Side-chain swaps in an antibody Fv against a DUF1579 protein

This site asks a binder to recognize strands and loops where small side chains and exposed backbone lie among hydrophobic and charged residues. Any polar group the binder covers gives up water and needs a new partner. The target is a DUF1579 domain-containing protein from Nocardioides. All structures and binding effects here are predicted by computation, not measured at the bench.

Target sequence: MVDLTALPPGLYRGTVSGEESGDCQCRIEVRRLTEHALSLDYEAVGLDGLQHVEHTIVTSSALHVTAGEFPDVVTFRMSATGQYVADGAPFPMEIHAGWDGGSLTWAWHWAVPGEDLREKSRATTRPVR

Starting Fv: VH: QVQLQESGPGLVKPSETLSLTCTVSGFSVSSSHSHWVRQAPGKGLEWLGVIFSDGGTEYNTPFTSRLTISVDTSKNQFSLKLSSVTAADTAVYYCARVDNFLLGHWGQGTLVTVSS VL: EIVLTQSPDFQSVTPKEKVTITCRASQSISTYLHWYQQKPDQSPKLLIKHASTLLSGIPSRFSGSGSGTDFTLTINSLEAEDAATYYCQQNKSDTLTFGQGTKLEIK

Computed backbone of the complex, before any changes:
Amino acid sequence: MVDLTALPPGLYRGTVSGEESGDCQCRIEVRRLTEHALSLDYEAVGLDGLQHVEHTIVTSSALHVTAGEFPDVVTFRMSATGQYVADGAPFPMEIHAGWDGGSLTWAWHWAVPGEDLREKSRATTRPVR
Amino acid sequence: QVQLQESGPGLVKPSETLSLTCTVSGFSVSSSHSHWVRQAPGKGLEWLGVIFSDGGTEYNTPFTSRLTISVDTSKNQFSLKLSSVTAADTAVYYCARVDNFLLGHWGQGTLVTVSS
Amino acid sequence: EIVLTQSPDFQSVTPKEKVTITCRASQSISTYLHWYQQKPDQSPKLLIKHASTLLSGIPSRFSGSGSGTDFTLTINSLEAEDAATYYCQQNKSDTLTFGQGTKLEIK
Repeated sequence: MVDLTALPPGLYRGTVSGEESGDCQCRIEVRRLTEHALSLDYEAVGLDGLQHVEHTIVTSSALHVTAGEFPDVVTFRMSATGQYVADGAPFPMEIHAGWDGGSLTWAWHWAVPGEDLREKSRATTRPVR
Repeated sequence: QVQLQESGPGLVKPSETLSLTCTVSGFSVSSSHSHWVRQAPGKGLEWLGVIFSDGGTEYNTPFTSRLTISVDTSKNQFSLKLSSVTAADTAVYYCARVDNFLLGHWGQGTLVTVSS
Repeated sequence: EIVLTQSPDFQSVTPKEKVTITCRASQSISTYLHWYQQKPDQSPKLLIKHASTLLSGIPSRFSGSGSGTDFTLTINSLEAEDAATYYCQQNKSDTLTFGQGTKLEIK
């Protein structure tokens, strides 16, 4: 899905895996804000409690992301090859997002200095019944 | 193996519509993003546009009024229509498909000549 | 629109010579710059992705470098089979653009 504004609103649950830690539980709350925008609120929770929080405004053309690691909003725009690419970031940073009608995937890719872009985390979630 | 093959008329009259089809084998056309690129004789590569796996399109700015890219999932094909052609539209036309966010799969190209 | 400008447009080169081709982007594209080789009557072939990563099967005499706006493709010991046209291409934005090409011919 290229236009994520078609995501069904509601709570999504699943797991997220990352390079530096074991799997965490993931919850994503999707809310419709307007006809043209929704919010995507992401939490990763491990055994020691809340590990990561992101808040994203989703429009038809962009993801506007805030997270604890960022002092300001980072905007990601869909490239012609289908990845969301950070606008103005000092290094390559992408979000690979997908909805197949039953599963929402949300993966961060970014480059460690001196290395290639690679997947750092991947959340796989499903709507709560 | 992914394979792409362009097909269509090699000769088109000025002011008419250039129409090409790319037949995809090995993968579903809807499982990735599909591109058209052209190359005028002796010139460089020029990107025309993309149709994304969900049917969304983006066109290179000079072509927005004349270009349509479409998909036929039942035939595993995507197509290009370029209206109101002139001699400047004479080129080899390539179809290409995204693999790992890169244009990794290309057709062999088909020459289209715009001439009276 | 992101414009890519290559230099030189054309170069006549001697086998075994080190060859350098440059690509300048009109705005920062980080490392979203890829290099293609096109031999006469063939489709383009991807050589280098993300500015510096060689694709599998590409000879080690090819290398790429750069980030931001300035990028370089280097052939460290040219072989006759490397006579081709080389294109840089960016995929940072919602449009793709190619450089105008650099044609290498053997002296």

Numbering runs sequentially along each chain, and binder residues carry the prefix VH or VL. The parent sequence is the best design so far.

The starting model centers on target A80 and T81. VH H35 and VL S93 hydrogen-bond to the A80 backbone, while VL N91 and the backbone of VH F101 bond to T81. Farther out, VH F52 and VH D54 meet the target's N-terminus, VL Y32 lies against target V85, P92 and E94, and VL T53 bonds to target D116.

Relative to the starting parent, VL S93L seems to leave predicted complex formation unaffected. This CDR-L3 residue bonds to target A80 backbone to backbone, which leucine does just as serine does. The swap is not kept.

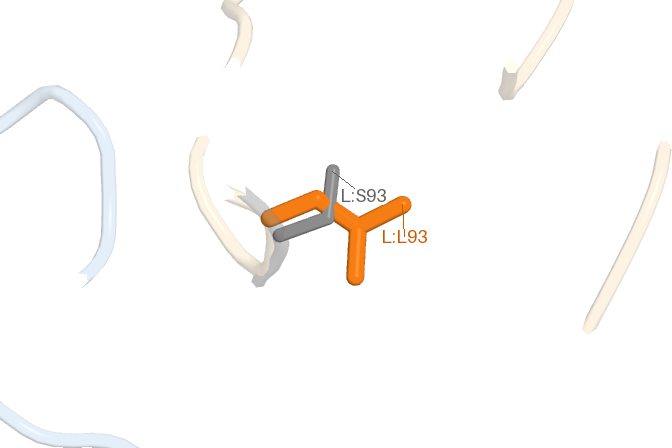
VL S93L, with the old side chain gray and the new one orange; target residues, blue in these close-ups, are too distant to appear here. Each close-up shows one of several predicted models, with close polar atoms joined by dashes; some don't hold up in repeat predictions, and the text doesn't count them.

Put simply, VL S93Y is predicted to make the binder stick about as before. The same main-chain bond to target A80 survives with an aromatic ring attached, suggesting that the side chain matters little here. Serine stays.

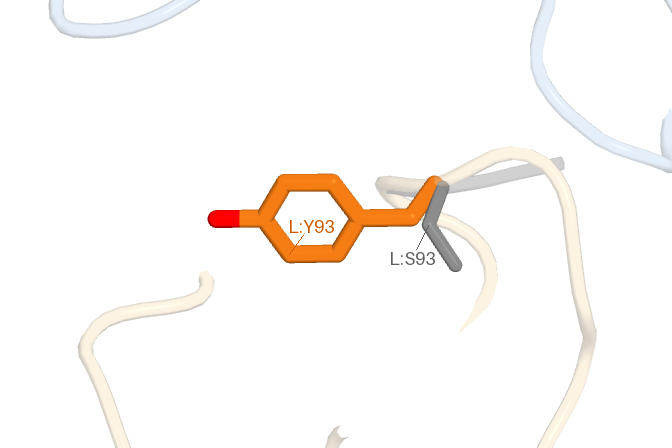
VL S93Y, with no target residue near enough to draw.

VL N91T leaves the modelled hold on the target far looser than the parent's. The CDR-L3 asparagine hydrogen-bonds to target T81, whereas the threonine variant yields no reliable bound structure. A shorter, branched side chain plausibly cannot put its polar group where the amide sits. The swap is dropped.

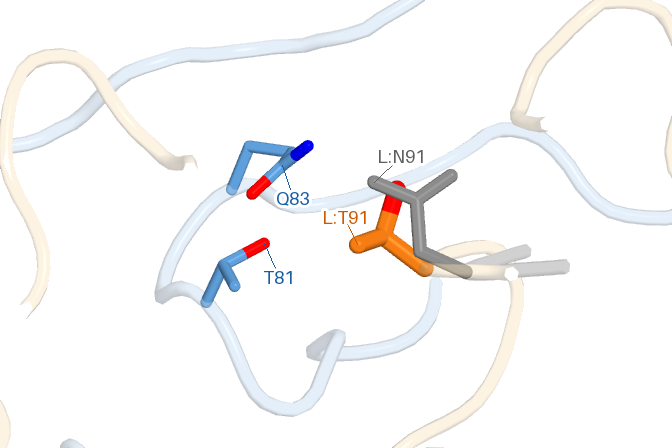
VL N91T beside target T81 and Q83.

Against the parent sequence, VL L96I seems to make no difference to computed complex formation. Both isomers rest against target A80 from CDR-L3, so either shape apparently covers its methyl group adequately. Leucine is retained.

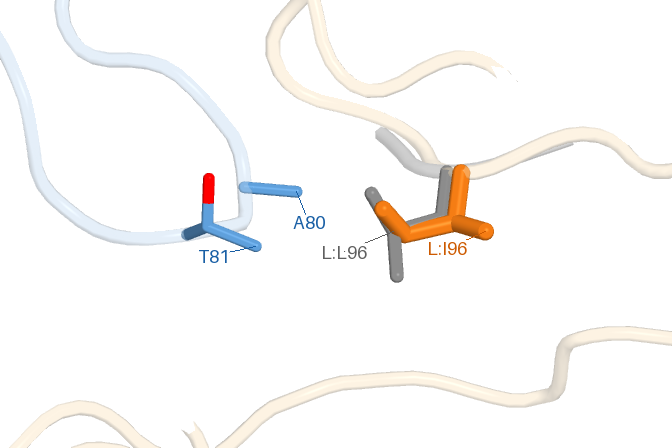
VL L96I beside target A80 and T81.

VL N91S is predicted to make the binder stick far less tightly. Asparagine's bond to target T81 again gives way to a complex that cannot be placed with confidence. Serine is unbranched, so the likelier problem shared with threonine is loss of the amide's reach and geometry. Asparagine stays.

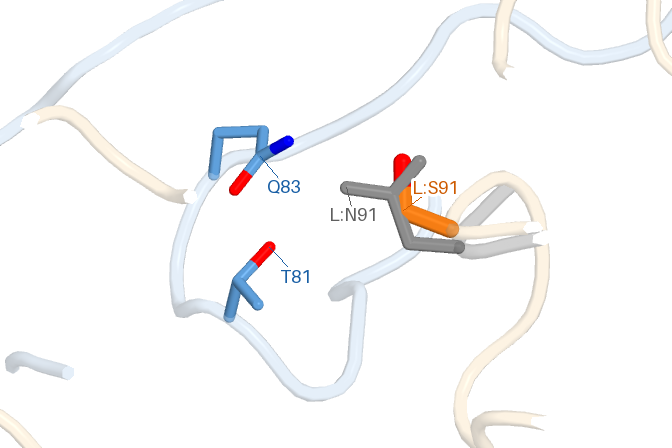
VL N91S beside target T81 and Q83.

VH E58R leaves the predicted hold tighter than the parent's. Glutamate at this CDR-H2 position has no lasting target contact, while arginine lies against target M78 and hydrogen-bonds to the backbone of M78 and S79. Its length and hydrogen-bond donors probably suit exposed carbonyls, to which a carboxylate cannot donate. VL L96 also gains contact with target T81. The swap enters the parent sequence.

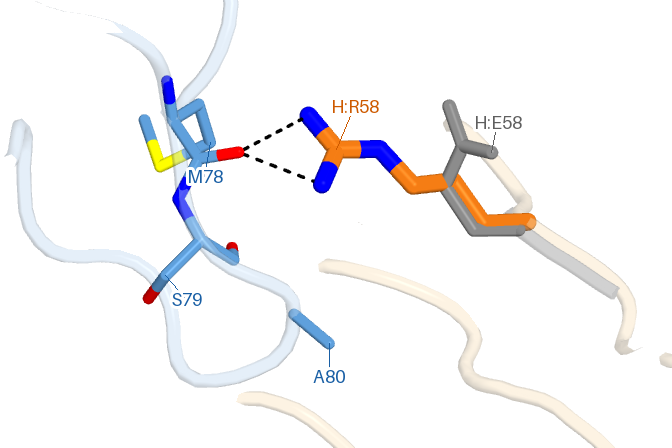
VH E58R with target M78, S79 and A80.

Relative to this new parent, VH F101L seems to disfavor modelled complex formation. In CDR-H3, phenylalanine covers target T81, G82, Q83 and H96. Leucine keeps the backbone bond to T81 but lies against only Q83 and H96. It may lose the ring's broad coverage while offering nothing in exchange, and it is not adopted.

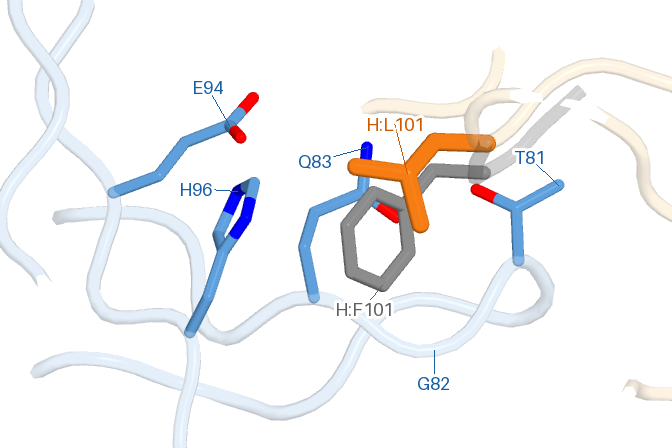
VH F101L with target T81, G82, Q83, E94 and H96.

VL D94E is expected to leave the binder sticking much as before. Aspartate in CDR-L3 grazes target M78, S79 and A80, and the longer glutamate also brushes R77. Elsewhere, VH F52 gains contact with target M78 and VL L96 loses contact with target T81. These small shifts bring no clear benefit, and the parent stands.

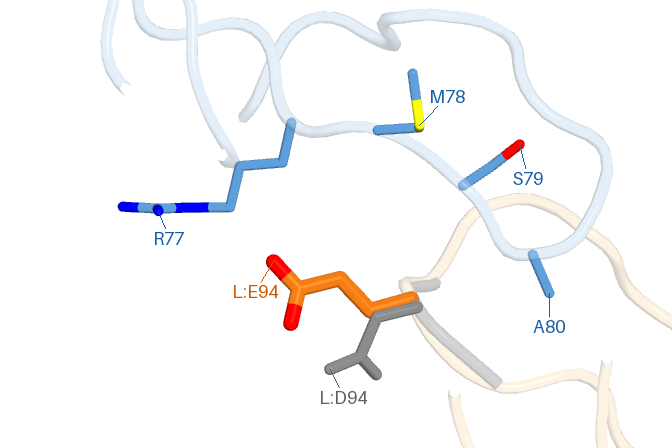
VL D94E with target R77, M78, S79 and A80.

Together, VH V98S, VH F101Q and VL N91E leave the computed hold far looser. In CDR-H3, serine keeps valine's contact with target T81, but glutamine only skims T81 and Q83 and loses the backbone bond. VL E91 bonds to both of those residues. VL Y32 and VL H50 gain contacts with target L117 and D116 respectively, while VH H35 and VL S93 lose their bonds to target A80. Gains at the edge apparently cannot repay a disturbed center, though no single swap can be blamed. None is kept.

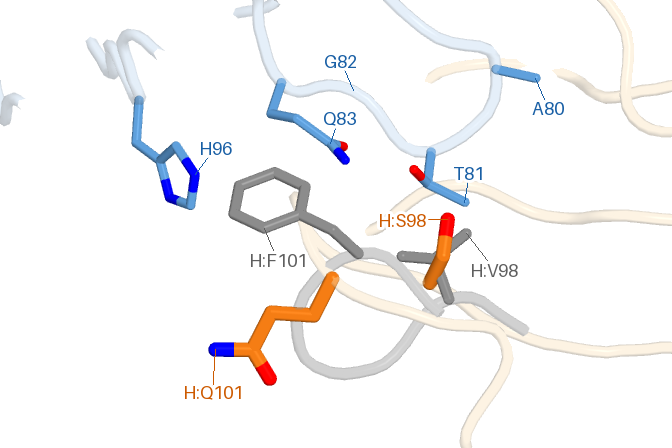
VH F101Q and VH V98S with target A80, T81, G82, Q83 and H96.

Compared with the parent, VH G56S seems to leave predicted complex formation unchanged. The CDR-H2 glycine makes no consistent contact, and serine only just reaches target V2, probably too lightly to matter. VH F52 again picks up target M78. The swap is not carried into the next step.

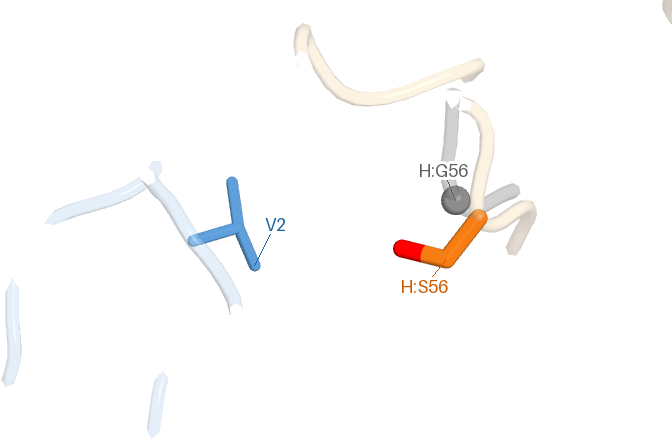
VH G56S beside target V2.

Put simply, VL K92M makes the modelled binder stick about as tightly as before. Lysine and methionine both skim target S79, V85 and A86 from CDR-L3, so removing the charge from a flexible chain appears to achieve little. The parent is unchanged.

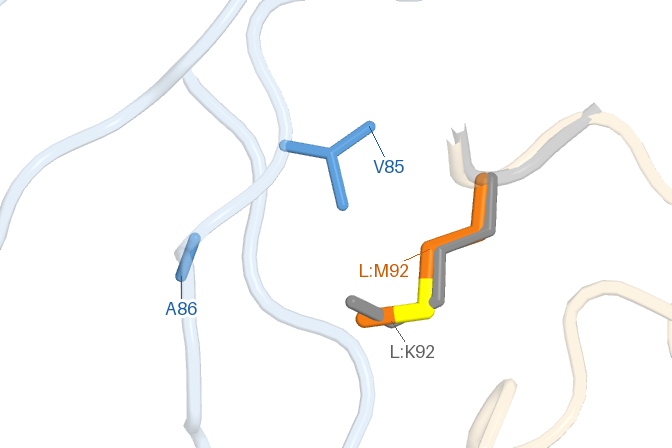
VL K92M beside target V85 and A86.

VL K92G leaves the predicted hold about as it was. Of lysine's faint contacts, only the one with target V85 remains. VL S93 also loses its bond to target A80, and VL L96 its contact with target T81. The contacts do not explain why these losses cost so little. Glycine is not adopted.

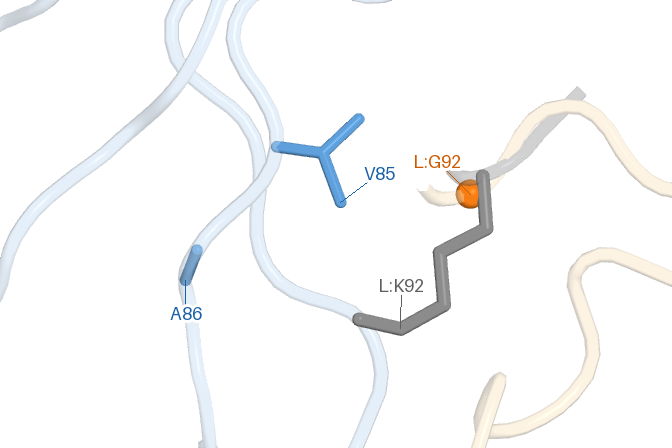
VL K92G beside target V85 and A86.

Relative to the parent, the combination of VH R58M, VL H50V and VL S52R seems to strongly disfavor computed complex formation. Beforehand, VH R58 bonds to the target backbone, and the CDR-L2 residues VL H50 and VL S52 lightly touch target L117 and D116 respectively. Afterward there is no dependable bound model. Methionine's side chain cannot donate arginine's hydrogen bonds, which may contribute, but this step does not separate the swaps. All are discarded.

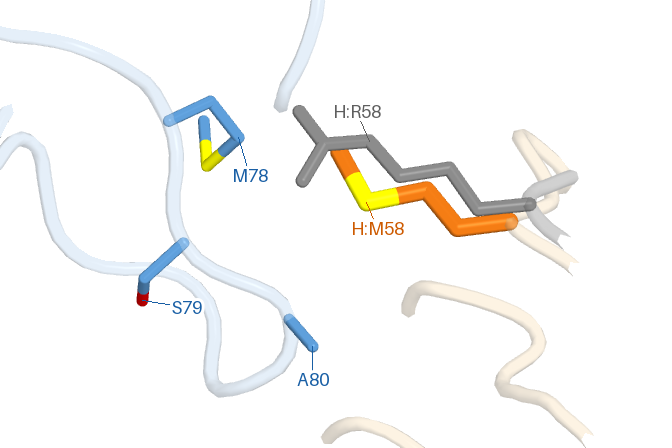
VH R58M with target M78, S79 and A80.

VL K92Y is predicted to make the binder stick more tightly. Where lysine only brushes the surface, tyrosine settles against target V85 and hydrogen-bonds to the backbone of target G88. Since methionine and glycine change little, the gain probably comes from a rigid ring with a polar tip more than from removing the charge. The swap joins the parent sequence.

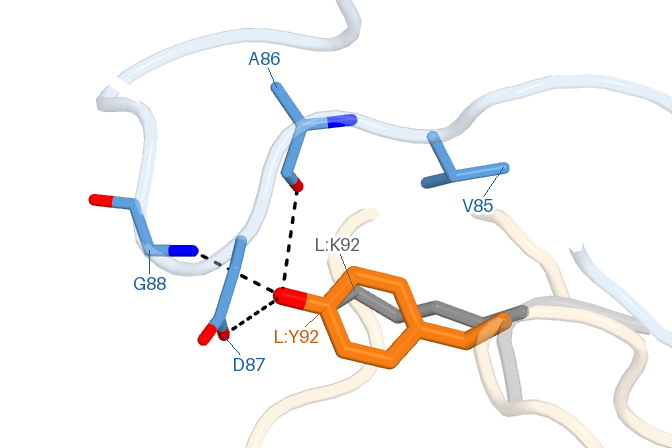
VL K92Y with target V85, A86, D87 and G88.

Together, VH G56S, VH F101D and VL D94E leave the modelled hold tighter than that of the updated parent. VH S56 grazes target V2, and VL E94 now rests against target R77, an opposite charge. VH D101 keeps the backbone bond to target T81 and contact with Q83, but gives up the ring's other contacts and sits near the like charge of target E94. VL N91 adds a backbone bond to target S79, and VH F52 contacts target M78. Meanwhile VH D54 loses its bond to target D3, and VH R58 retains only its bond to the target M78 backbone.

These mixed changes do not clearly explain the gain. VH G56S and VL D94E are each neutral on an earlier parent, and VH F101D is never tried alone, so the credit belongs to the set. All three are carried forward.

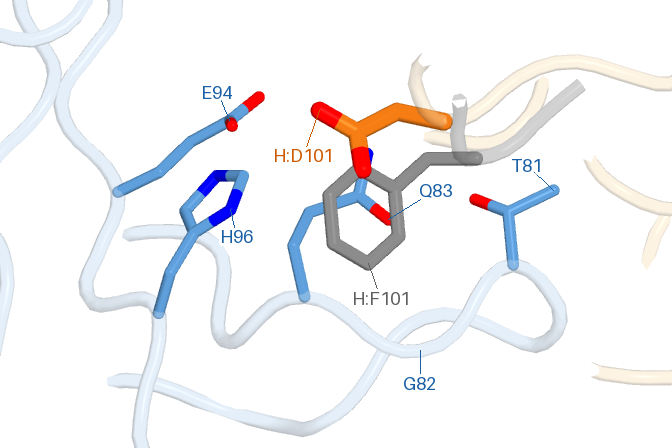
VH F101D with target T81, G82, Q83, E94 and H96.

The best design overall carries VH G56S, VH E58R, VH F101D, VL K92Y and VL D94E. It is predicted to bind far better than the start, with a confidently modelled interface.

Final Fv: VH: QVQLQESGPGLVKPSETLSLTCTVSGFSVSSSHSHWVRQAPGKGLEWLGVIFSDGSTRYNTPFTSRLTISVDTSKNQFSLKLSSVTAADTAVYYCARVDNDLLGHWGQGTLVTVSS VL: EIVLTQSPDFQSVTPKEKVTITCRASQSISTYLHWYQQKPDQSPKLLIKHASTLLSGIPSRFSGSGSGTDFTLTINSLEAEDAATYYCQQNYSETLTFGQGTKLEIK

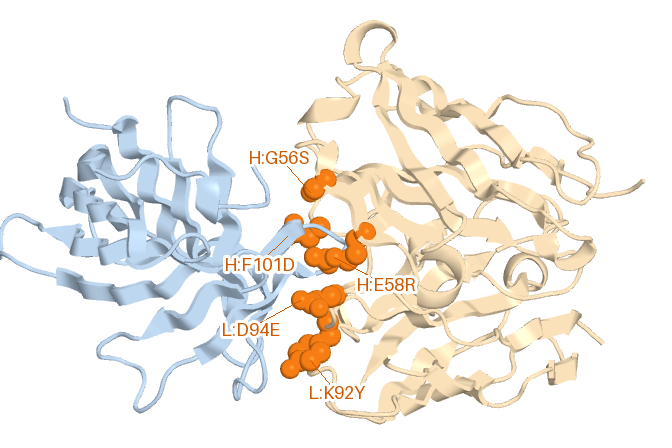
The whole final complex, with the target pale blue, the binder pale orange and the side chains that differ from the start as orange spheres.

The predictions favor a binder that surrounds target A80 and T81 with well-placed hydrogen bonds and modest hydrophobic cover. That means asparagine at VL 91, supported by VH H35, VH V98 and leucine or isoleucine at VL 96. At VH 101, the favored designs keep the backbone bond to target T81, using phenylalanine or, alongside VH S56 and VL E94, aspartate. Around this center, they favor long side chains that reach target backbone: arginine at VH 58 for M78, and tyrosine at VL 92 for G88, with its ring on V85. VH F52, VH D54, VL Y32 and VL T53 supply further contacts, though no step tests them, and VL 93 tolerates quite different side chains.

The predictions argue against short hydroxyl residues at VL 91, leucine at VH 101, and combined swaps that trade the bonds around target A80 and T81 for contacts at the rim.